Client: The target is an Actinomycetes protein of the carboxymuconolactone decarboxylase family: MPPCAHSAAPDAGPGTPDRPITSTTISLVQLRAGQIVGSTYLAILHAGNLRTAGESEERIAAVATWRDAPYFTDAERAALALVEAVLRPGGAG

The starting design is a 90-residue minibinder: MSLKEQLKKLKDMIIEEFLNIMRAHAEAMKEKIKHGKDLKEDLKITKRRLKQLKYNLKRVKNPKYKKEAKKLIKEFKKLIKELEKIIKKQ

Structure prediction before any mutation:
Amino acid sequence: MPPCAHSAAPDAGPGTPDRPITSTTISLVQLRAGQIVGSTYLAILHAGNLRTAGESEERIAAVATWRDAPYFTDAERAALALVEAVLRPGGAG
Amino acid sequence: MSLKEQLKKLKDMIIEEFLNIMRAHAEAMKEKIKHGKDLKEDLKITKRRLKQLKYNLKRVKNPKYKKEAKKLIKEFKKLIKELEKIIKKQ
């Protein structure tokens, strides 16, 4: 078991819970908003922005079904839940 | 700033973006009506987006956004009547 000099253990660091919402999270929200509104232009635009930022096609495609996908942080999931709560996809029944 | 506060700001951003999308749609329709062609899909989309405005208006509590939403609903209804009139003559 030698990998010797593991760096000093990361400590708890600064206070953990107040991470800023990232530009990636905003783009995920914007993509979801475009999907809910039904704007093909905005969906393509924001998917493209995510792609240019290095996001995988799996992650981009999963935005529409984010609840069942393993690709999103808790902060991203909270943001995606918020856009749906605010804009509500039609027709739940 | 806490995550809760950031999500509150995000909620306002989402509402503003939604209203901006709807305003942009209304402005685009005003221009497309001048040309008078291929408007059947635009009518369908405009009707769908009016339904979205009405649905979301019920849930918007901020008076500024509610006022903007009501203004847009009136504009969309006017645009729909105009679109239907033009399409009927085609």
């Amino acid at each position: 078991m030698p990998p010797c000099a593991h760096s000093a253990a990361p400590d708890a660091g600064p206070g953990t819970p107040d991470r800023p919402i990232t530009s990636t999270t905003i783009s995920l929200v914007q993509l979801r908003a475009g999907q809910i509104v039904g704007s093909t232009y905005l969906a393509i635009l924001h998917a493209g922005n995510l792609r240019t930022a290095g996001e995988s096609e799996e992650r981009i495609a999963a935005v529409a079904t984010w609840r069942d996908a393993p690709y999103f942080t808790d902060a991203e999931r909270a943001a995606l839940a918020l856009v749906e709560a605010v804009l509500r996809p039609g027709g739940a029944g | 700033m806490s995550l809760k506060e950031q999500l509150k700001k995000l909620k306002d951003m989402i509402i503003e973006e939604f209203l901006n999308i709807m305003r942009a749609h209304a402005e685009a329709m005003k221009e497309k009506i001048k040309h008078g062609k291929d408007l059947k899909e635009d009518l369908k989309i405009t009707k769908r987006r009016l339904k979205q405005l009405k649905y979301n208006l019920k849930r918007v509590k901020n008076p500024k956004y509610k006022k903007e939403a009501k203004k847009l609903i009136k504009e969309f209804k006017k645009l729909i009547k105009e679109l239907e009139k033009i399409i009927k003559k085609q």

Where do they meet?

Consultant: At a largely hydrophobic, helical site. The binder's first helix lies across target Ile21, Val29, Ala79, Leu82, Val86 and Leu87, while its second reaches target Ile36, Val37 and Arg88. All structures and binding effects here are computed, not measured.

Client: The first candidate changes the binder's first helix: arginine in place of Gln6, asparagine in place of Leu7 and phenylalanine in place of Leu10.

Consultant: Predicted binding is far weaker. Arg6 loses glutamine's hydrogen bonds to the backbone of target Arg19 and Ile21, Asn7 loses target Ala78, and Phe10 trades target Val29 for Thr25. Any of these could contribute. The starting design remains the baseline.

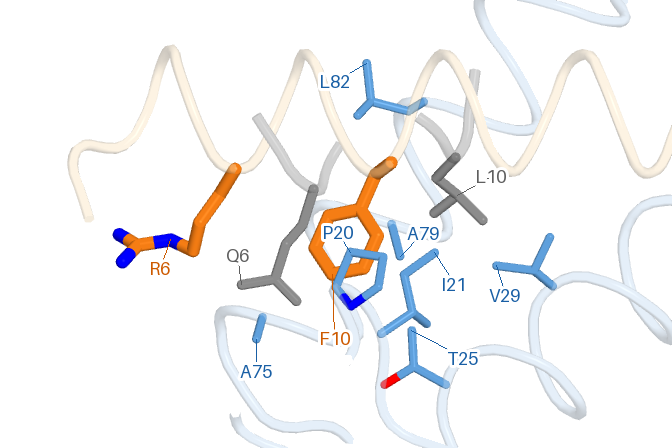
Phenylalanine in place of Leu10 and arginine in place of Gln6 near target Pro20, Ile21 and Leu82, with old side chains gray, new ones orange and target residues blue. In every panel, a dashed line is a polar contact in that particular model; the discussion ignores those that don't recur across predictions.

Client: What about leucine in place of Ile15 and histidine in place of Gln52?

Consultant: The pair is predicted to be neutral, so neither is kept. Leu15 covers target Val86 as isoleucine does. On the second helix, His52 exchanges hydrogen bonds to the backbone of target Ile36 and Val37 for one to Leu87, perhaps an even trade.

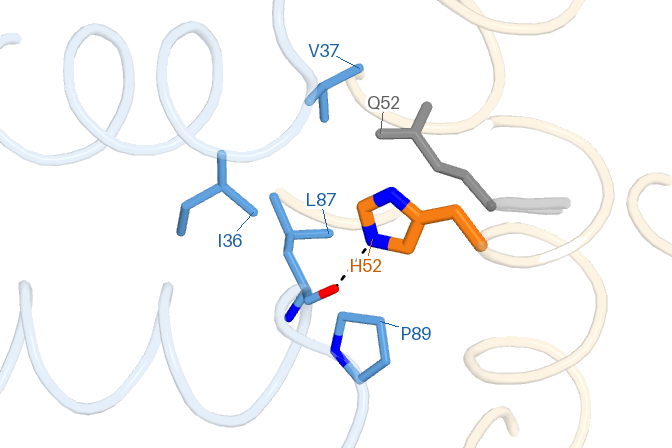
Histidine in place of Gln52, with target Ile36, Val37, Leu87 and Pro89.

Client: Lysine in place of Arg49 and tryptophan in place of Arg59, both on the second helix?

Consultant: The predicted effect is negative. Both arginines only graze the target. Lys49 gains a hydrogen bond to target Val37's backbone, but binder Gln52 loses its own, and the bulky Trp59 finds no lasting partner.

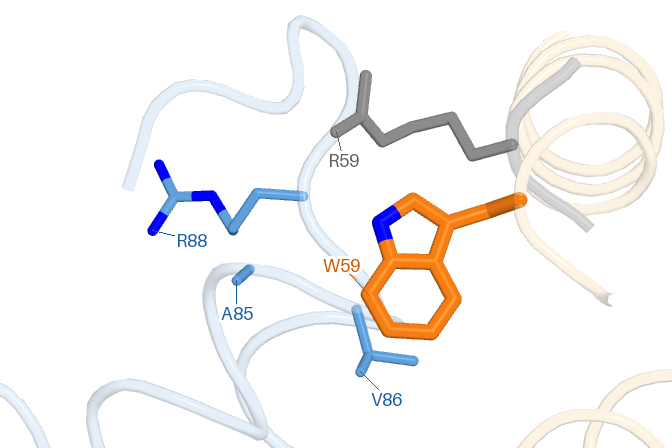
Tryptophan in place of Arg59, with target Ala85, Val86 and Arg88.

Client: Valine in place of each of Leu3, Leu7 and Ile14?

Consultant: The calculation disfavors that. Val3 stays clear of the target, Val7 loses target Ala78, and Val14 no longer reaches target Val29 or Leu82. Shorter side chains probably fill this hydrophobic surface less well.

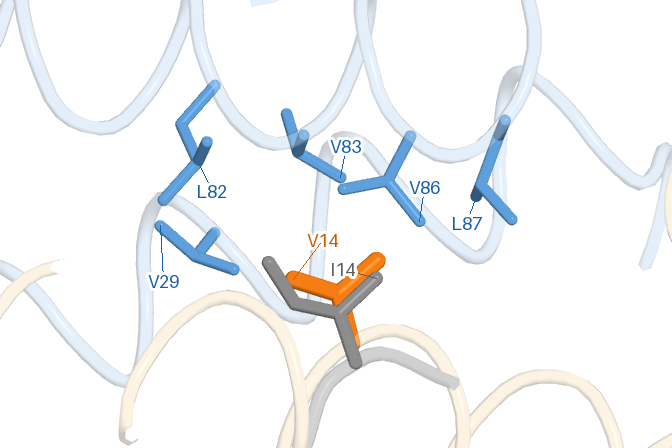
Valine in place of Ile14, with target Val29, Leu82, Val83, Val86 and Leu87.

Client: Aspartate in place of Ser2, in the binder's opening loop?

Consultant: Predicted binding is essentially unchanged. Serine only brushes target Asp18 and aspartate makes no persistent contact, so little seems at stake. Serine stays.

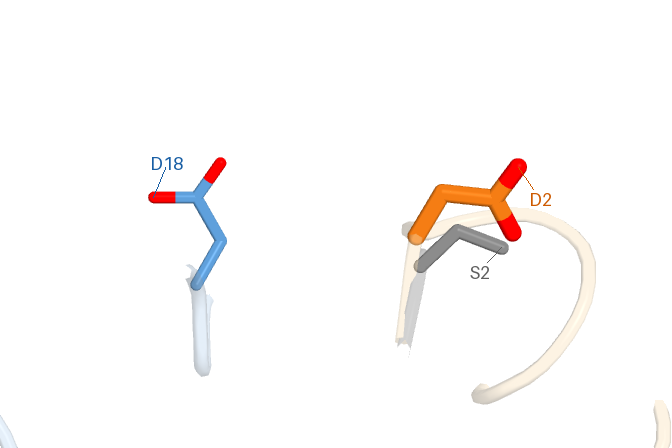
Aspartate in place of Ser2, with target Asp18.

Client: Glutamine in place of Leu7 and alanine in place of Leu10?

Consultant: The predicted effect is strongly negative. Leu10 nestles among target Ile21, Val29, Ala79 and Leu82, whereas alanine scarcely reaches them and probably leaves a gap. Gln7 merely skims target Leu82, and binder Gln6 loses its hold on target Pro20 and Ile21.

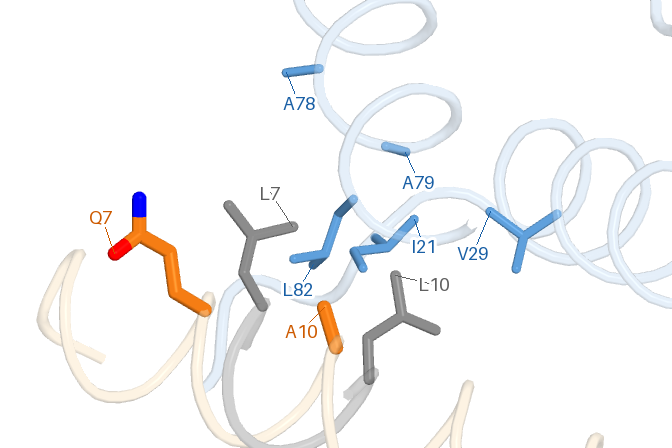
Alanine in place of Leu10 and glutamine in place of Leu7, with target Ile21, Val29, Ala79 and Leu82.

Client: Threonine in place of Leu7, on its own?

Consultant: That is predicted to be neutral and is not kept. Threonine gives up most of the packing against target Ala78 and Leu82, while binder Met13 and Glu17 gain contacts. This tolerance suggests that position 10 explains more of the previous loss.

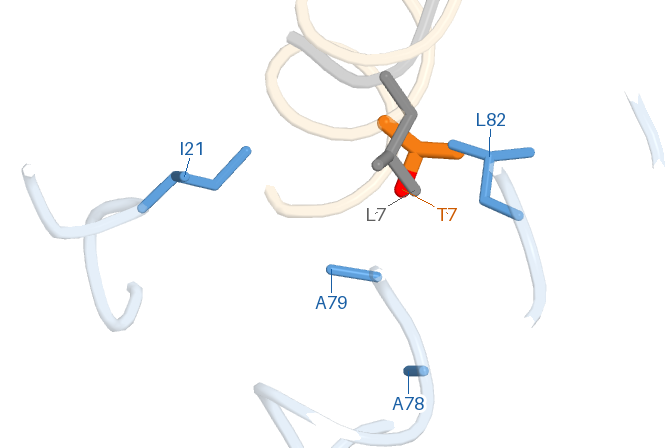
Threonine in place of Leu7, with target Ala78, Ala79 and Leu82.

Client: Arginine in place of Leu10?

Consultant: It is predicted to be highly deleterious, and the binder has no reliable placement. New contacts therefore cannot be read, but burying a long, charged side chain in leucine's hydrophobic pocket is probably costly.

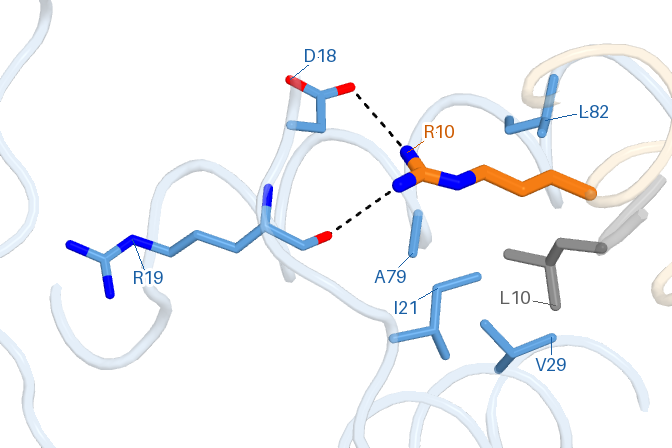
Arginine in place of Leu10, with target Ile21, Val29, Ala79 and Leu82.

Client: Glutamate in place of Gln6 and phenylalanine in place of Arg59?

Consultant: Predicted binding is stronger, and this becomes the baseline. Glu6 keeps the packing on target Pro20 and Ile21 and the hydrogen bond to the latter's backbone. Phe59 rests against target Arg88, plausibly a better neighbor for it than another positive charge. Binder Leu3 also settles onto target Pro20. Neither change can be credited alone.

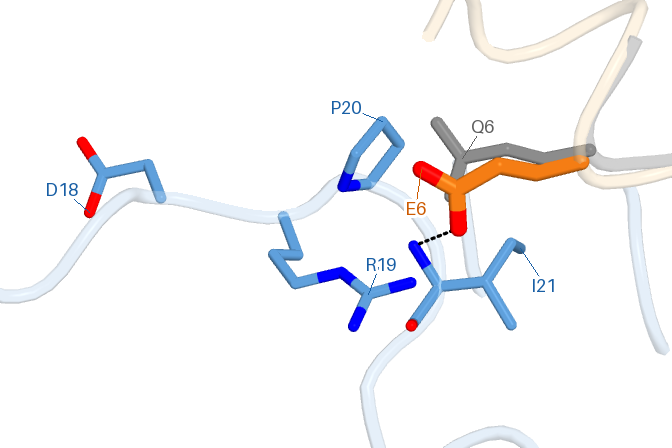
Glutamate in place of Gln6, with target Arg19, Pro20 and Ile21.

Client: Methionine in place of Ile45 and histidine in place of Tyr55, on the second helix?

Consultant: The predicted effect is about nil, so the baseline holds. Met45 just reaches target Val37. His55 retains tyrosine's contacts with target Arg88 and Gly91 and adds hydrogen bonds to the backbone of Ala85 and Arg88. Why these bring no gain is unclear.

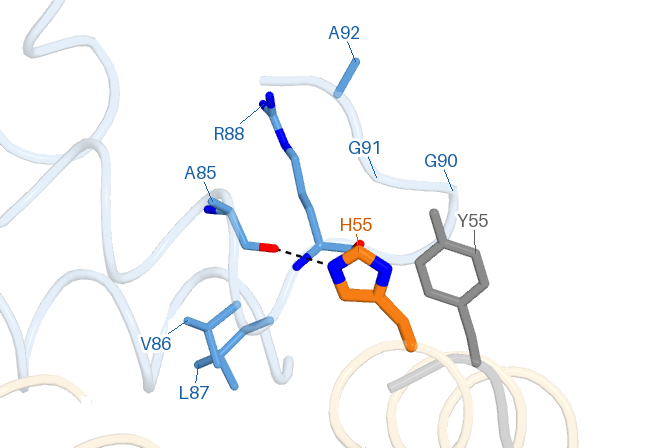
Histidine in place of Tyr55, with target Ala85, Leu87, Arg88 and Gly91.

Client: Isoleucine in place of Gln52?

Consultant: The calculation favors it, making it the new baseline. By now Gln52 only grazes target Ile36 and Val37, whereas isoleucine nestles against both and Leu87. A branched hydrocarbon probably suits these nonpolar neighbors better than an amide does. Binder Arg48 also gains a hydrogen bond to target Ile36's backbone.

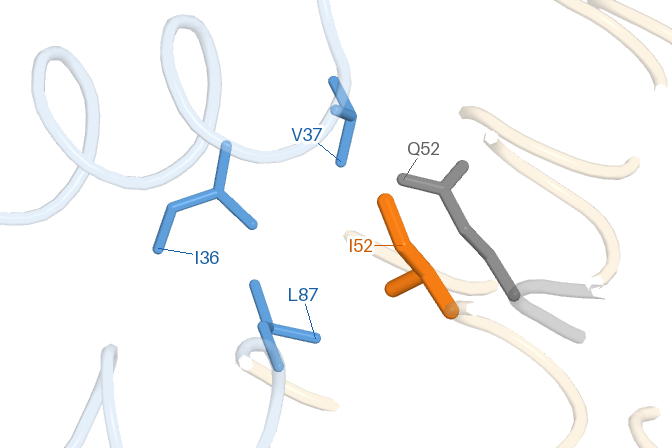
Isoleucine in place of Gln52, with target Ile36, Val37 and Leu87.

Client: Histidine in place of Tyr55 again, with leucine in place of Ala69?

Consultant: Predicted binding is weaker. In this baseline, Tyr55 lies along target Ala85 through Pro89 and hydrogen-bonds to Ala85's backbone, while histidine retains only Pro89. That may explain the loss, though Leu69, away from the target on the third helix, could act indirectly.

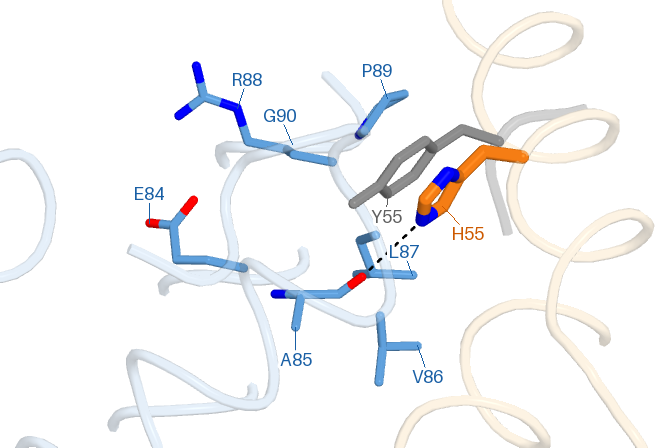
Histidine in place of Tyr55, with target Ala85 through Pro89.

Client: Glutamine in place of Leu10 and lysine in place of Arg48?

Consultant: The pair is strongly disfavored by the calculation, and the binder's position becomes uncertain. Leucine's packing on target Val29, Ala79 and Leu82 is at stake, as are arginine's hydrogen bonds to the backbone of target Gln35 and Ile36. Earlier results cast suspicion on position 10, but lysine may contribute.

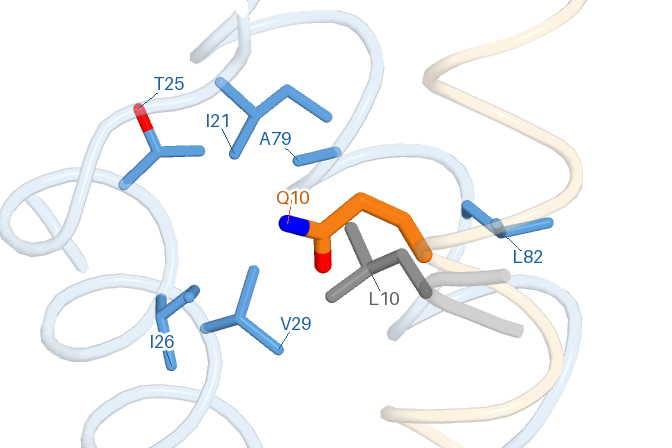
Glutamine in place of Leu10, with target Val29, Ala79 and Leu82.

Client: Serine in place of Leu3?

Consultant: Predicted binding is much weaker, with no dependable binding arrangement. Though peripheral at the start, Leu3 now covers target Pro20, Ile21 and Ala75. A small polar serine probably cannot secure this end of the first helix.

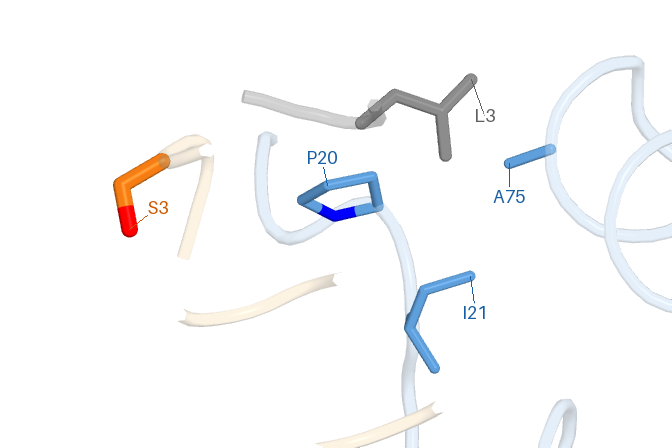
Serine in place of Leu3, overlaid on the baseline's pose, with target Pro20, Ile21 and Ala75.

Client: Leucine in place of the binder's Ile21, methionine in place of Ile45 and histidine in place of Tyr55?

Consultant: The predicted effect is positive, and all three enter the baseline. Leu21 keeps target Leu42 and adds Val37. Met45 touches target Gly38 as isoleucine does. His55 preserves the hydrogen bond to target Ala85's backbone and lies against Leu87, Arg88 and Pro89. The latter two changes are neutral together earlier, which points toward Leu21, but the baseline differs, so the credit is uncertain.

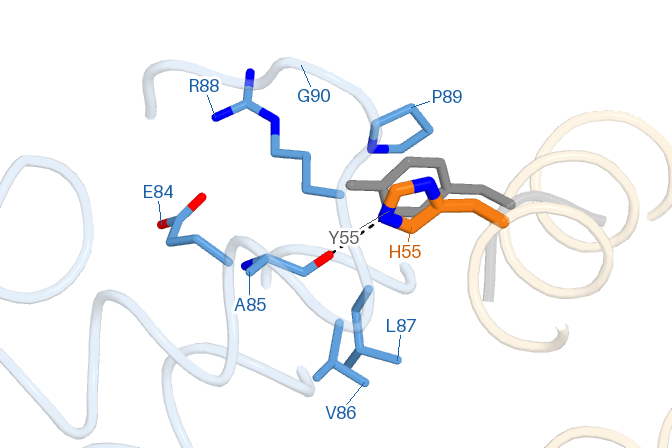
Histidine in place of Tyr55, with target Ala85, Leu87, Arg88 and Pro89.

Client: Isoleucine in place of Lys11, valine in place of Ile15 and glutamate in place of Arg48?

Consultant: That is predicted to be very deleterious. Ile11 keeps target Leu82 but loses Val86, which position 15 only skims either way. Glu48 loses the hydrogen bonds to target Gln35 and Ile36, as expected of a carboxylate that cannot donate to backbone carbonyls. Binder Leu3 and Glu6 also shed contacts, so the cause may be shared.

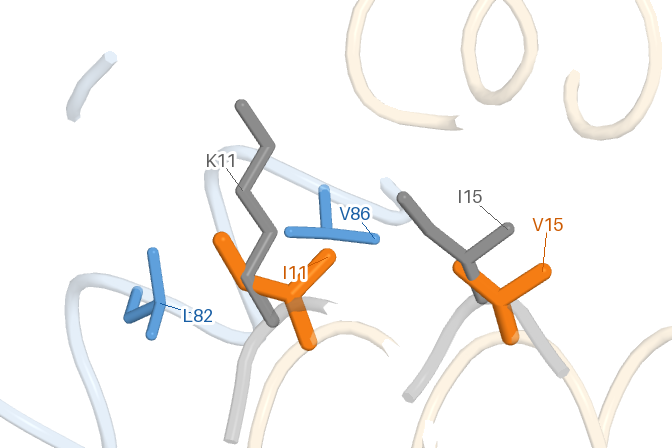
Isoleucine in place of Lys11 and valine in place of Ile15, with target Leu82 and Val86.

Client: Arginine in place of Leu21 and valine in place of Asn56?

Consultant: Predicted binding stays about level, and neither is kept. Arg21 still rests on target Leu42 but loses Val37, while Val56 packs against target Leu87, which asparagine only brushes. The two may offset each other.

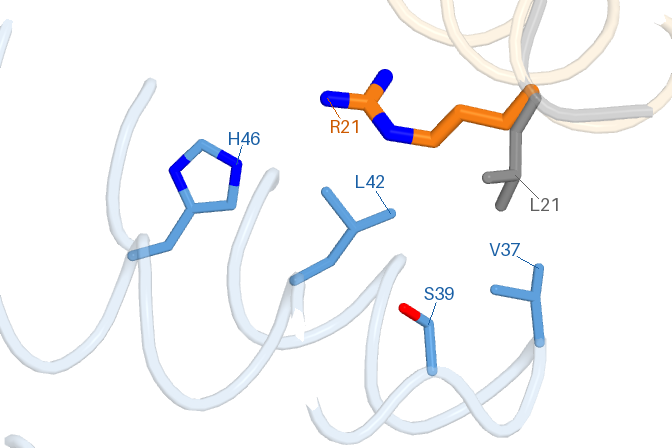
Arginine in place of Leu21, with target Val37 and Leu42.

Client: Serine in place of Arg48 and isoleucine in place of Arg49?

Consultant: The predicted effect is sharply negative. Arg48 hydrogen-bonds to the backbone of target Gln35 and Ile36, and Arg49 to that of Val37 and Gly38. Both replacements barely reach target Val37, and binder His55 loses most of its contacts. Long hydrogen-bond donors seem to suit this stretch, though the two arginines' roles are not separated.

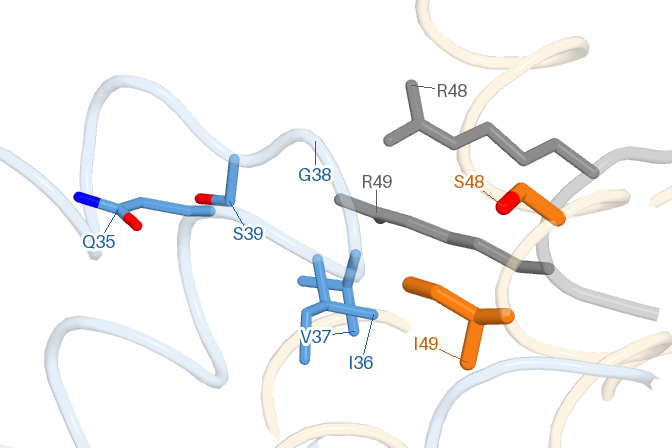
Serine in place of Arg48 and isoleucine in place of Arg49, with target Gln35 through Ser39.

Client: Which design is best overall?

Consultant: The one carrying Glu6, Leu21, Met45, Ile52, His55 and Phe59. Its predicted binding is far stronger than the starting design's, and its interface is confidently modelled. Its sequence is: MSLKEELKKLKDMIIEEFLNLMRAHAEAMKEKIKHGKDLKEDLKMTKRRLKILKHNLKFVKNPKYKKEAKKLIKEFKKLIKELEKIIKKQ

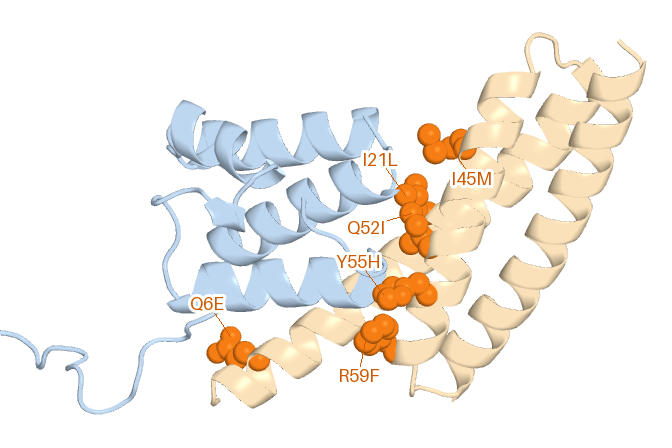
The final complex, with the target pale blue, the binder pale orange and side chains that differ from the start as orange spheres.

Client: What does this target want from a binder?

Consultant: The predictions favor a hydrophobic first-helix face: Leu3 on target Pro20 and Ile21, Leu10 among target Val29, Ala79 and Leu82, and probably Ile14 reaching target Val83 and Leu87. On the second helix, they favor isoleucine at 52 against target Ile36, Val37 and Leu87, with arginines at 48 and 49 donating hydrogen bonds to the nearby target backbone.

Glu6, Leu21, Met45, His55 and Phe59 are supported only in combination, and histidine's showing varies with context. Binder positions 2 and 7 each tolerate a polar replacement in the starting design. The predictions argue against a small, polar or charged residue at 10, serine at 3, shortening several first-helix side chains together, and giving up the paired arginines.